Student: The target is a DUF488 domain-containing protein from Pseudomonadota: MKTSSLRTYKGPGRIVISRSTRGISPAGYRVFKTLAPGDYFRTATKEEYTKLFTAQLDALDPVEIWEKLHDLAGGVEPVLLCYEVPPFTEENWCHRRMVADWFQKELGHNVDEL

The starting minibinder is: SKARAIIIKLIMLEQRIDENDRLYDAGKAQRLRYVRARAEGASEEELRRILNRILGYEEMMEDPEAEYARLYNELQAVIAA

In silico complex, binder last:
């Protein structure tokens, strides 16, 4: 499983986890809103967002989510997508890397950024 | 042909979707502005105005998912006929 930006990655296994699915091209991607942030994403600081999104992940079963993402990708490696394009900074960051860290911590699975 | 007309509509819709990147970036700039304004003690009225701009940028983005799916399915039916 990998993470990337929906602006740059156009290959197989695309699973969008952003709140908005607008501005996504080409067609044929899948959507998994369970891993999208709540409405706090509009107004939260990075610290507030991190706390809220971490709590959201803590309520989920990582084995179940891992299996669902592989099933949703349809036999290819899943690539979790949101808008932000690296390099990441204090002002340019994305929850997809929090999901990656969660899978590493909970399951020991390495989830690299493409 | 009928298939070609549908393909042209899909191409035009893709071009409109591609323009959403600028609207996303404008919305993100307003989210950063909101956080800064709050830290500087901005009034509830000022924060509400920034939030309304954030929501306005989200609404301006094309959300063609249903129309794209409809056109794509129509194209497949035409090709299969």
């Amino acid at each position: 499983m990998k993470t990337s930006s929906l602006r740059t990655y156009k290959g197989p296994g695309r699973i969008v986890i952003s709140r908005s699915t607008r501005g996504i091209s080409p067609a044929g991607y899948r959507v998994f809103k369970t891993l999208a942030p709540g409405d706090y994403f509009r107004t939260a600081t990075k610290e507030e967002y991190t706390k809220l999104f971490t709590a959201q992940l803590d309520a989920l079963d990582p084995v179940e989510i891992w299996e669902k993402l592989h099933d949703l990708a349809g036999g290819v490696e899943p690539v979790l997508l949101c808008y932000e394009v690296p390099p990441f900074t204090e002002e340019n960051w994305c929850h997809r890397r929090m999901v990656a860290d969660w899978f590493q911590k909970e399951l020991g699975h390495n989830v690299d950024e493409l | 042909s009928k298939a070609r007309a549908i393909i042209i509509k899909l191409i035009m819709l893709e071009q409109r979707i591609d323009e959403n990147d600028r609207l996303y970036d404008a919305g993100k700039a307003q989210r950063l502005r909101y956080v800064r304004a709050r830290a500087e003690g901005a009034s509830e009225e000022e924060l509400r105005r920034i939030l309304n701009r954030i929501l306005g940028y989200e609404e301006m983005m094309e959300d063609p998912e249903a129309e794209y799916a409809r056109l794509y399915n129509e194209l497949q039916a035409v090709i299969a006929a």

How does it sit?

Tutor: All structures and binding changes here are computed, not measured. On binder helix 1, Asp21 and Asp25 pair with target Arg7, Lys28 with target Glu84, and Arg38 with target Glu48. Helix 2 surrounds target Arg42 with Leu51, Ile54, Leu55 and Glu58.

Student: What does Ile17→Met/Asp21→Phe/Leu32→Gln do? Ile17 touches target Gly23, Asp21 has its salt bridge, and Leu32 lacks a steady contact.

Tutor: It is a better predicted binder and becomes the incumbent, the design we build on. Phe21 lies against target Leu6, Arg7 and Tyr83, Met17 adds target Ser25, and Gln32 grazes target Glu91, which loses its bridge to binder Arg36. Broader packing may outweigh the lost charge pairs.

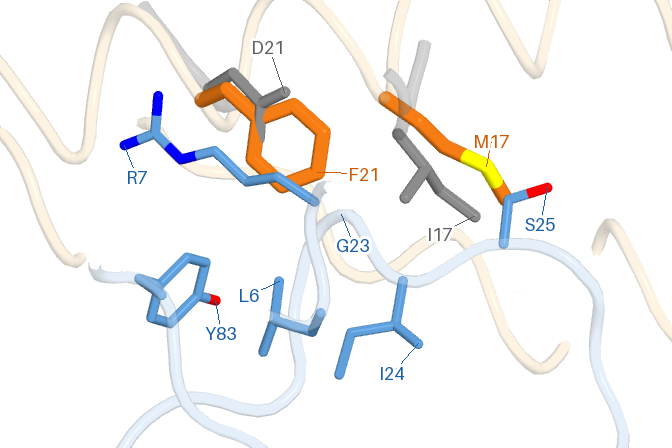
Asp21→Phe and Ile17→Met, old side chains gray and new orange, with target Leu6, Arg7, Ser25 and Tyr83 in blue. Each close-up shows one of several predicted models, with close polar atoms joined by dashes; some don't hold up in repeat predictions, and the text doesn't count them.

Student: And Tyr34→Thr/Arg38→Ile/Glu62→Arg/Asp63→Pro? The first two contact target Thr43 and Glu48; the others lie by target Arg22.

Tutor: It is predicted to weaken binding greatly. No reliable placement emerges, so blaming lost packing and charge pairing is conjecture.

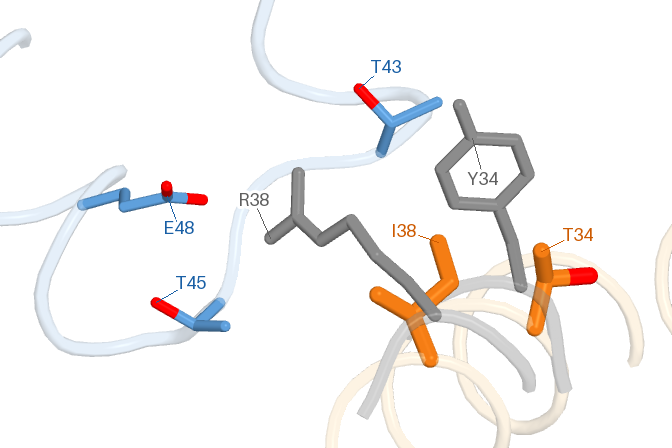
Arg38→Ile and Tyr34→Thr with target Thr43 and Glu48.

Student: What about Phe21→Leu/Val35→Ile/Glu59→Ala/Tyr68→Lys? Besides Phe21's patch, this involves target Thr45 and faint contacts around target Arg22 and Pro26.

Tutor: It is predicted to be neutral, so the incumbent stays. Leu21 loses target Leu6, while Ile35 adds target Ala44 and Lys68 bonds to target Ile24's backbone, perhaps compensating.

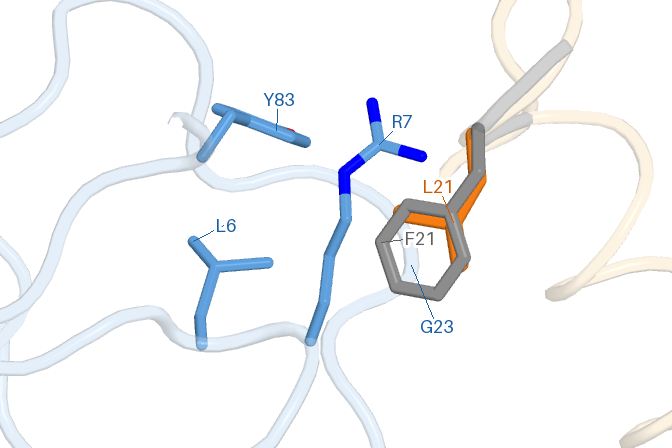
Phe21→Leu with target Leu6, Arg7 and Tyr83.

Student: In Gln15→Glu/Asn52→Asp/Glu65→Gly, only Glu65 contacts the target, at Tyr29. Does that matter?

Tutor: Predicted binding is about unchanged. Gly65 gives up that hydrogen bond, which seems dispensable.

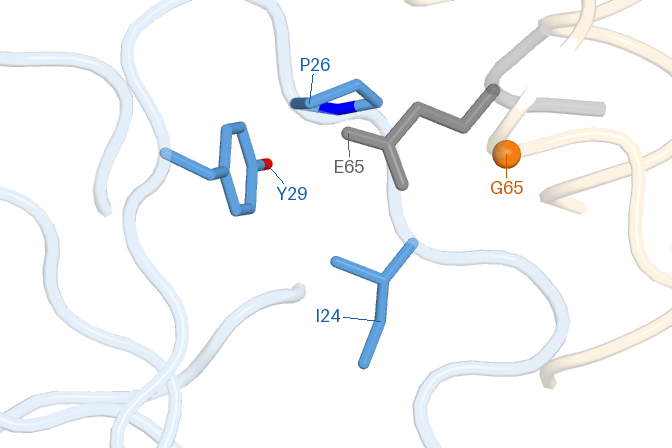
Glu65→Gly with target Tyr29.

Student: How about Lys28→Glu/Arg31→Trp/Tyr34→Asn? These meet target Glu84, Asn92 and Phe41 through Thr43.

Tutor: It is a far poorer predicted binder, with no dependable pose. Glu28 might repel target Glu84, and tryptophan might crowd the interface.

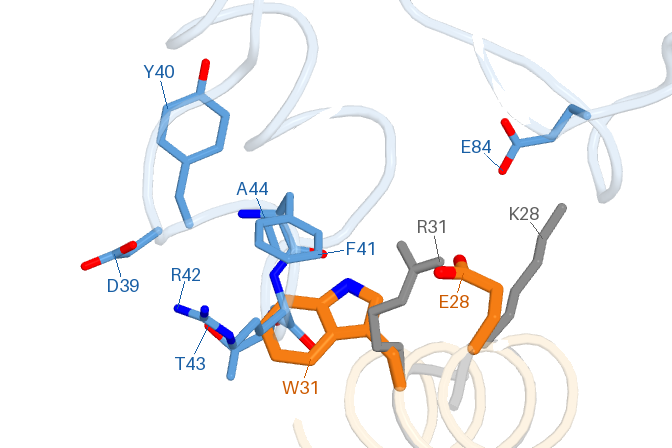
Lys28→Glu and Arg31→Trp laid onto the earlier pose, with target Phe41, Arg42 and Glu84.

Student: And Met17→Phe/Glu40→Gln/Leu51→Lys/Glu65→Ser? Glu40 is free; the rest touch target Gly23, Ser25, Arg42 and Tyr29.

Tutor: The prediction is neutral. Phe17 adds target Ile24, Lys51 moves to target Thr43, and Ser65 still touches target Tyr29. These positions appear tolerant.

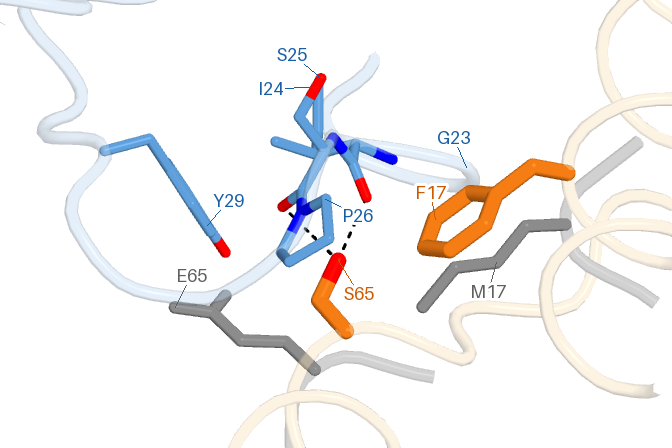
Met17→Phe and Glu65→Ser with target Ile24 and Tyr29.

Student: What of Met17→Phe/Asp25→Gly/Glu58→Gln, where the acids pair with target Arg7 and Arg42?

Tutor: It is predicted to be strongly deleterious. Gly25 loses contact and Gln58 keeps just a hydrogen bond to target Arg42. Since Phe17 is tolerated in the previous variant, the missing salt bridges are the likely cause.

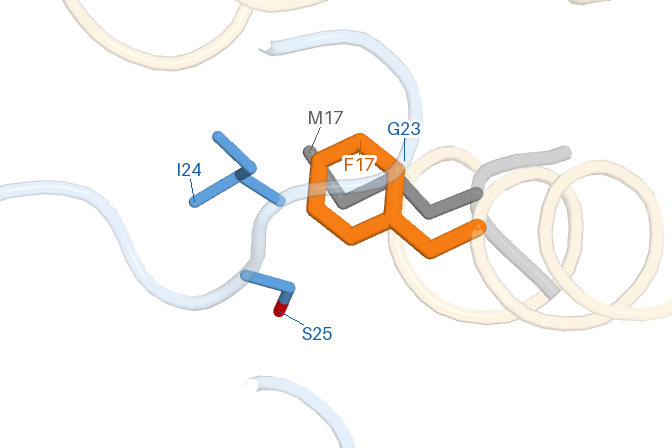
Met17→Phe with target Gly23, Ile24 and Ser25.

Student: Take Gln32→Lys/Leu55→Trp/Glu58→Tyr/Glu65→Leu. The middle two hold target Arg42; the others lie by target Glu91 and Tyr29.

Tutor: That is predicted to weaken binding. Trp55 stays on target Arg42, but Tyr58 rests on target Phe41. New contacts from Lys32 to target Glu91's backbone and Leu65 to target Pro26 apparently cannot replace the salt bridge.

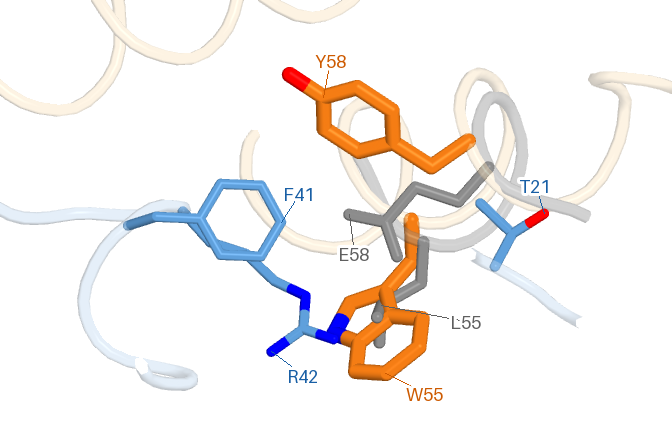
Glu58→Tyr and Leu55→Trp with target Phe41 and Arg42.

Student: And Phe21→Leu/Val35→Ile/Leu55→Gly/Glu58→Asp, at the contacts around target Arg7, Thr45 and Arg42?

Tutor: It is a much poorer predicted binder. Asp58 keeps the bridge, but Gly55 loses contact. The first two substitutions also occur in a neutral variant, so suspicion falls on the shorter acid and on glycine, which removes packing and can loosen helices.

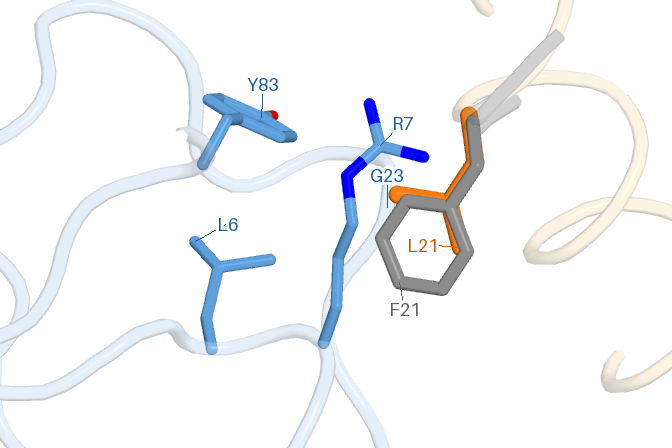
Phe21→Leu with target Arg7, Gly23 and Tyr83.

Student: What about Arg16→Lys/Asn52→Asp/Pro64→Leu/Glu65→Gly? The first two lack steady contacts, Pro64 brushes target Gly23, and Glu65 bonds to target Tyr29.

Tutor: It is predicted to strengthen binding greatly and becomes the incumbent. The new residues hardly meet the target, yet Asn20 now bonds to target Tyr83, Met61 reaches target Ser20, and Tyr72 bonds to target Pro26's backbone. Asp52 and Gly65 appear in a neutral variant, so perhaps removing proline lets helix 2 resettle, though nothing isolates it.

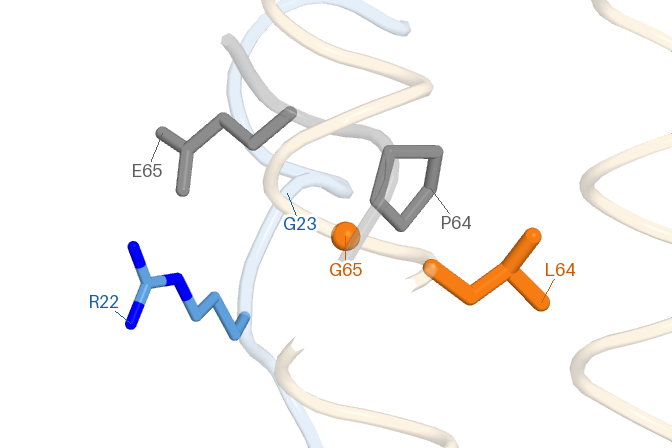
Glu65→Gly and Pro64→Leu with target Arg22 and Gly23, the old binder laid onto the new pose.

Student: From there, Tyr34→Thr/Glu58→Asp/Met61→Asn? These touch target Thr43, Arg42, Ser20 and Tyr83.

Tutor: Predicted binding is far weaker, and the placement is uncertain. Three shorter side chains may fail to reach their partners.

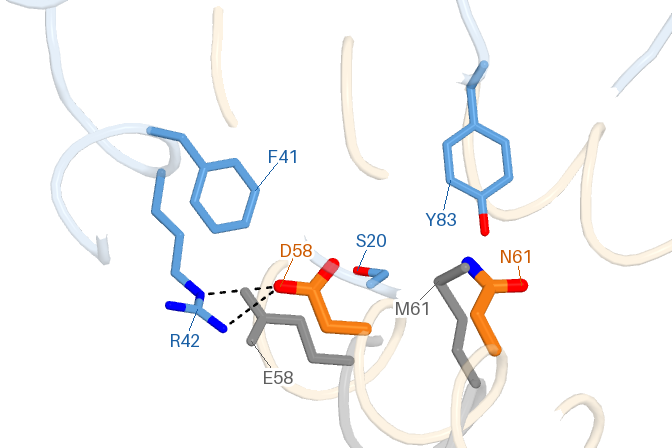
Glu58→Asp and Met61→Asn with target Ser20, Arg42 and Tyr83.

Student: And Val35→Trp/Leu55→Ile/Glu62→Ala? They touch target Thr45, Arg42 and, faintly, Arg22.

Tutor: It is a poorer predicted binder. All three keep their partners, so the contacts don't explain it.

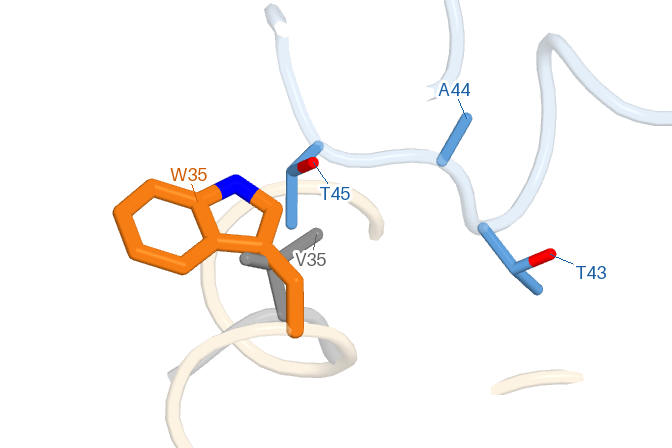
Val35→Trp with target Thr45.

Student: How does Phe21→Tyr/Tyr34→Lys/Glu62→Asp fare? The rings cover the target's Leu6 patch and Thr43; Glu62 skims target Arg22.

Tutor: It is predicted to be very deleterious, although Tyr21 hydrogen-bonds to the target's Lys10 and Leu6 backbone, and Lys34 still touches target Thr43. Tyr72 loses its backbone bond. Burying a hydroxyl or losing the ring at 34 may also cost.

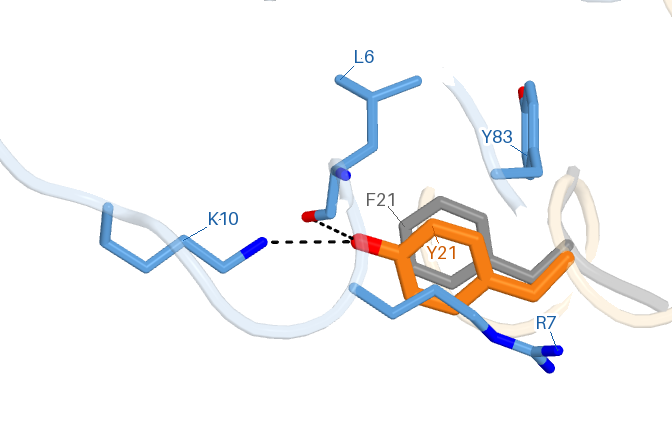
Phe21→Tyr with target Leu6 and Lys10.

Student: Consider Phe21→Asn/Lys28→Leu/Arg31→Glu/Glu62→Ile, involving that same patch and target Glu84, Phe41, Arg42 and Arg22.

Tutor: It is predicted to weaken binding sharply. The binder shifts, Asn21 retains only target Arg7, and Leu28 loses contact. Glu31 pairs with target Arg22, seemingly too little compensation.

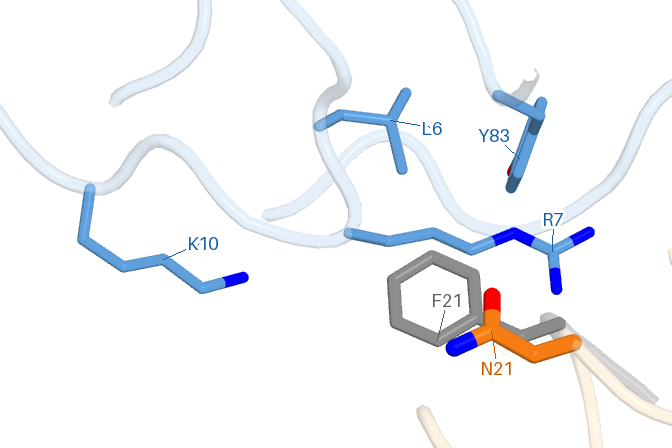
Phe21→Asn with target Leu6, Arg7 and Tyr83.

Student: And Arg31→Lys/Leu51→Met/Ile54→Glu/Tyr68→Thr? Three flank target Arg42; Tyr68 touches target Ala27.

Tutor: This is predicted to be deleterious. Lys31 misses target Phe41, Thr68 loses contact, and Tyr72's backbone bond goes, suggesting a looser fit.

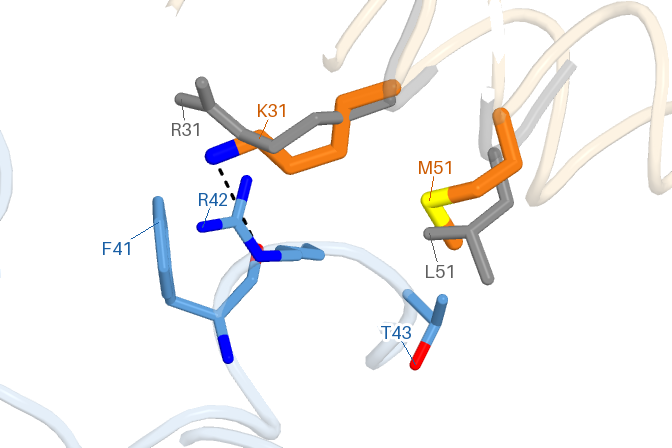
Arg31→Lys and Leu51→Met with target Phe41 and Arg42.

Student: What about Phe21→Asp/Lys28→Gln/Leu55→Glu/Gly65→Glu? These meet the target's Leu6 patch, Glu84, Arg42 and, lightly, Gly23.

Tutor: It is a poorer predicted binder. Asp21 pairs with target Arg22, Gln28 bonds to target Glu84 and Glu65 to target Thr21, but Glu55 loses contact. These polar links probably don't repay the lost hydrophobic packing.

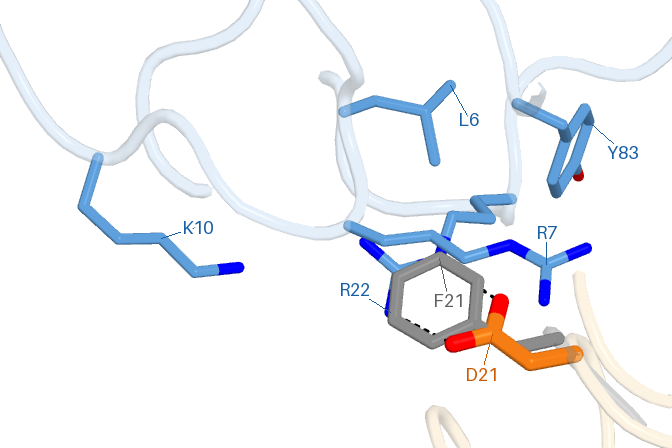
Phe21→Asp with target Arg7 and Arg22.

Student: And Tyr34→Lys/Arg38→Lys/Leu55→Gln/Gly65→Glu, facing target Thr43, Glu48, Arg42 and Gly23?

Tutor: Binding is predicted to weaken greatly. Without a trustworthy pose, lost packing at 34 and 55 is only a guess.

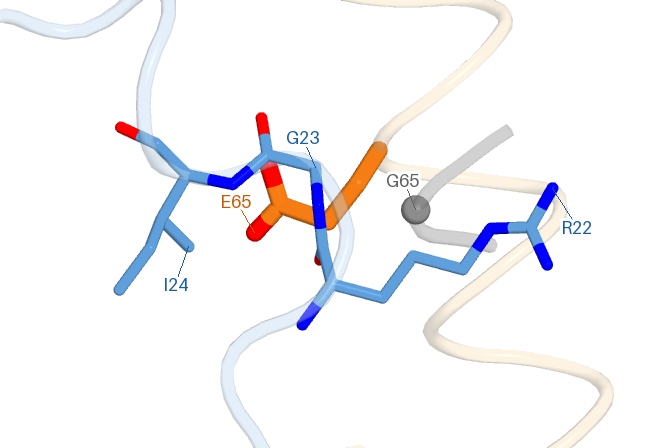
Gly65→Glu laid onto the earlier pose, with target Arg22, Gly23 and Ile24.

Student: Which design comes out best?

Tutor: The incumbent, with Arg16→Lys/Ile17→Met/Asp21→Phe/Leu32→Gln/Asn52→Asp/Pro64→Leu/Glu65→Gly. It is a far better predicted binder than the start, with a confidently modelled interface: SKARAIIIKLIMLEQKMDENFRLYDAGKAQRQRYVRARAEGASEEELRRILDRILGYEEMMEDLGAEYARLYNELQAVIAA

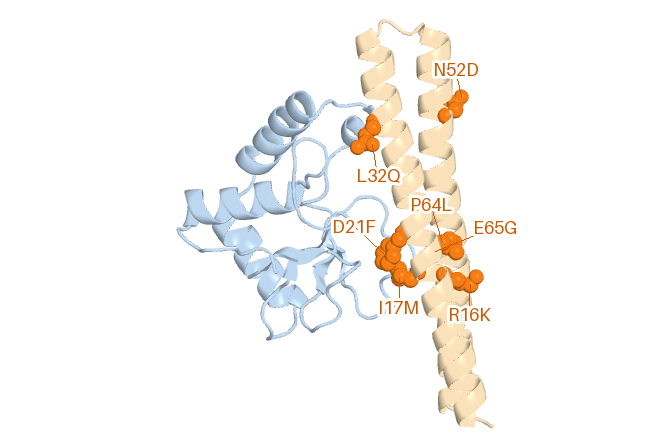
The final complex, target pale blue and binder pale orange, with changed side chains as orange spheres.

Student: So what does this target want?

Tutor: The predictions favor hydrophobic packing bordered by charge pairs, though grouped substitutions leave individual roles inferred. On helix 1, that means Phe21, or perhaps leucine, against target Leu6, Arg7 and Tyr83; Asp25 for target Arg7; Tyr24 and Lys28 for target Glu84; and Arg31, Tyr34, Val35 and Arg38 along target Phe41 to Glu48.

On helix 2, they favor nonpolar Ile54 and Leu55 plus the long acid Glu58 around target Arg42, Met61 by target Ser20, and Tyr68 and Tyr72 at target Ala27 and Pro26, with Leu64 and Gly65 in between. They disfavor polar residues at 21, and every variant replacing Lys28, Arg31, Tyr34, Leu55 or Glu58 is a poorer predicted binder, even when new hydrogen bonds form.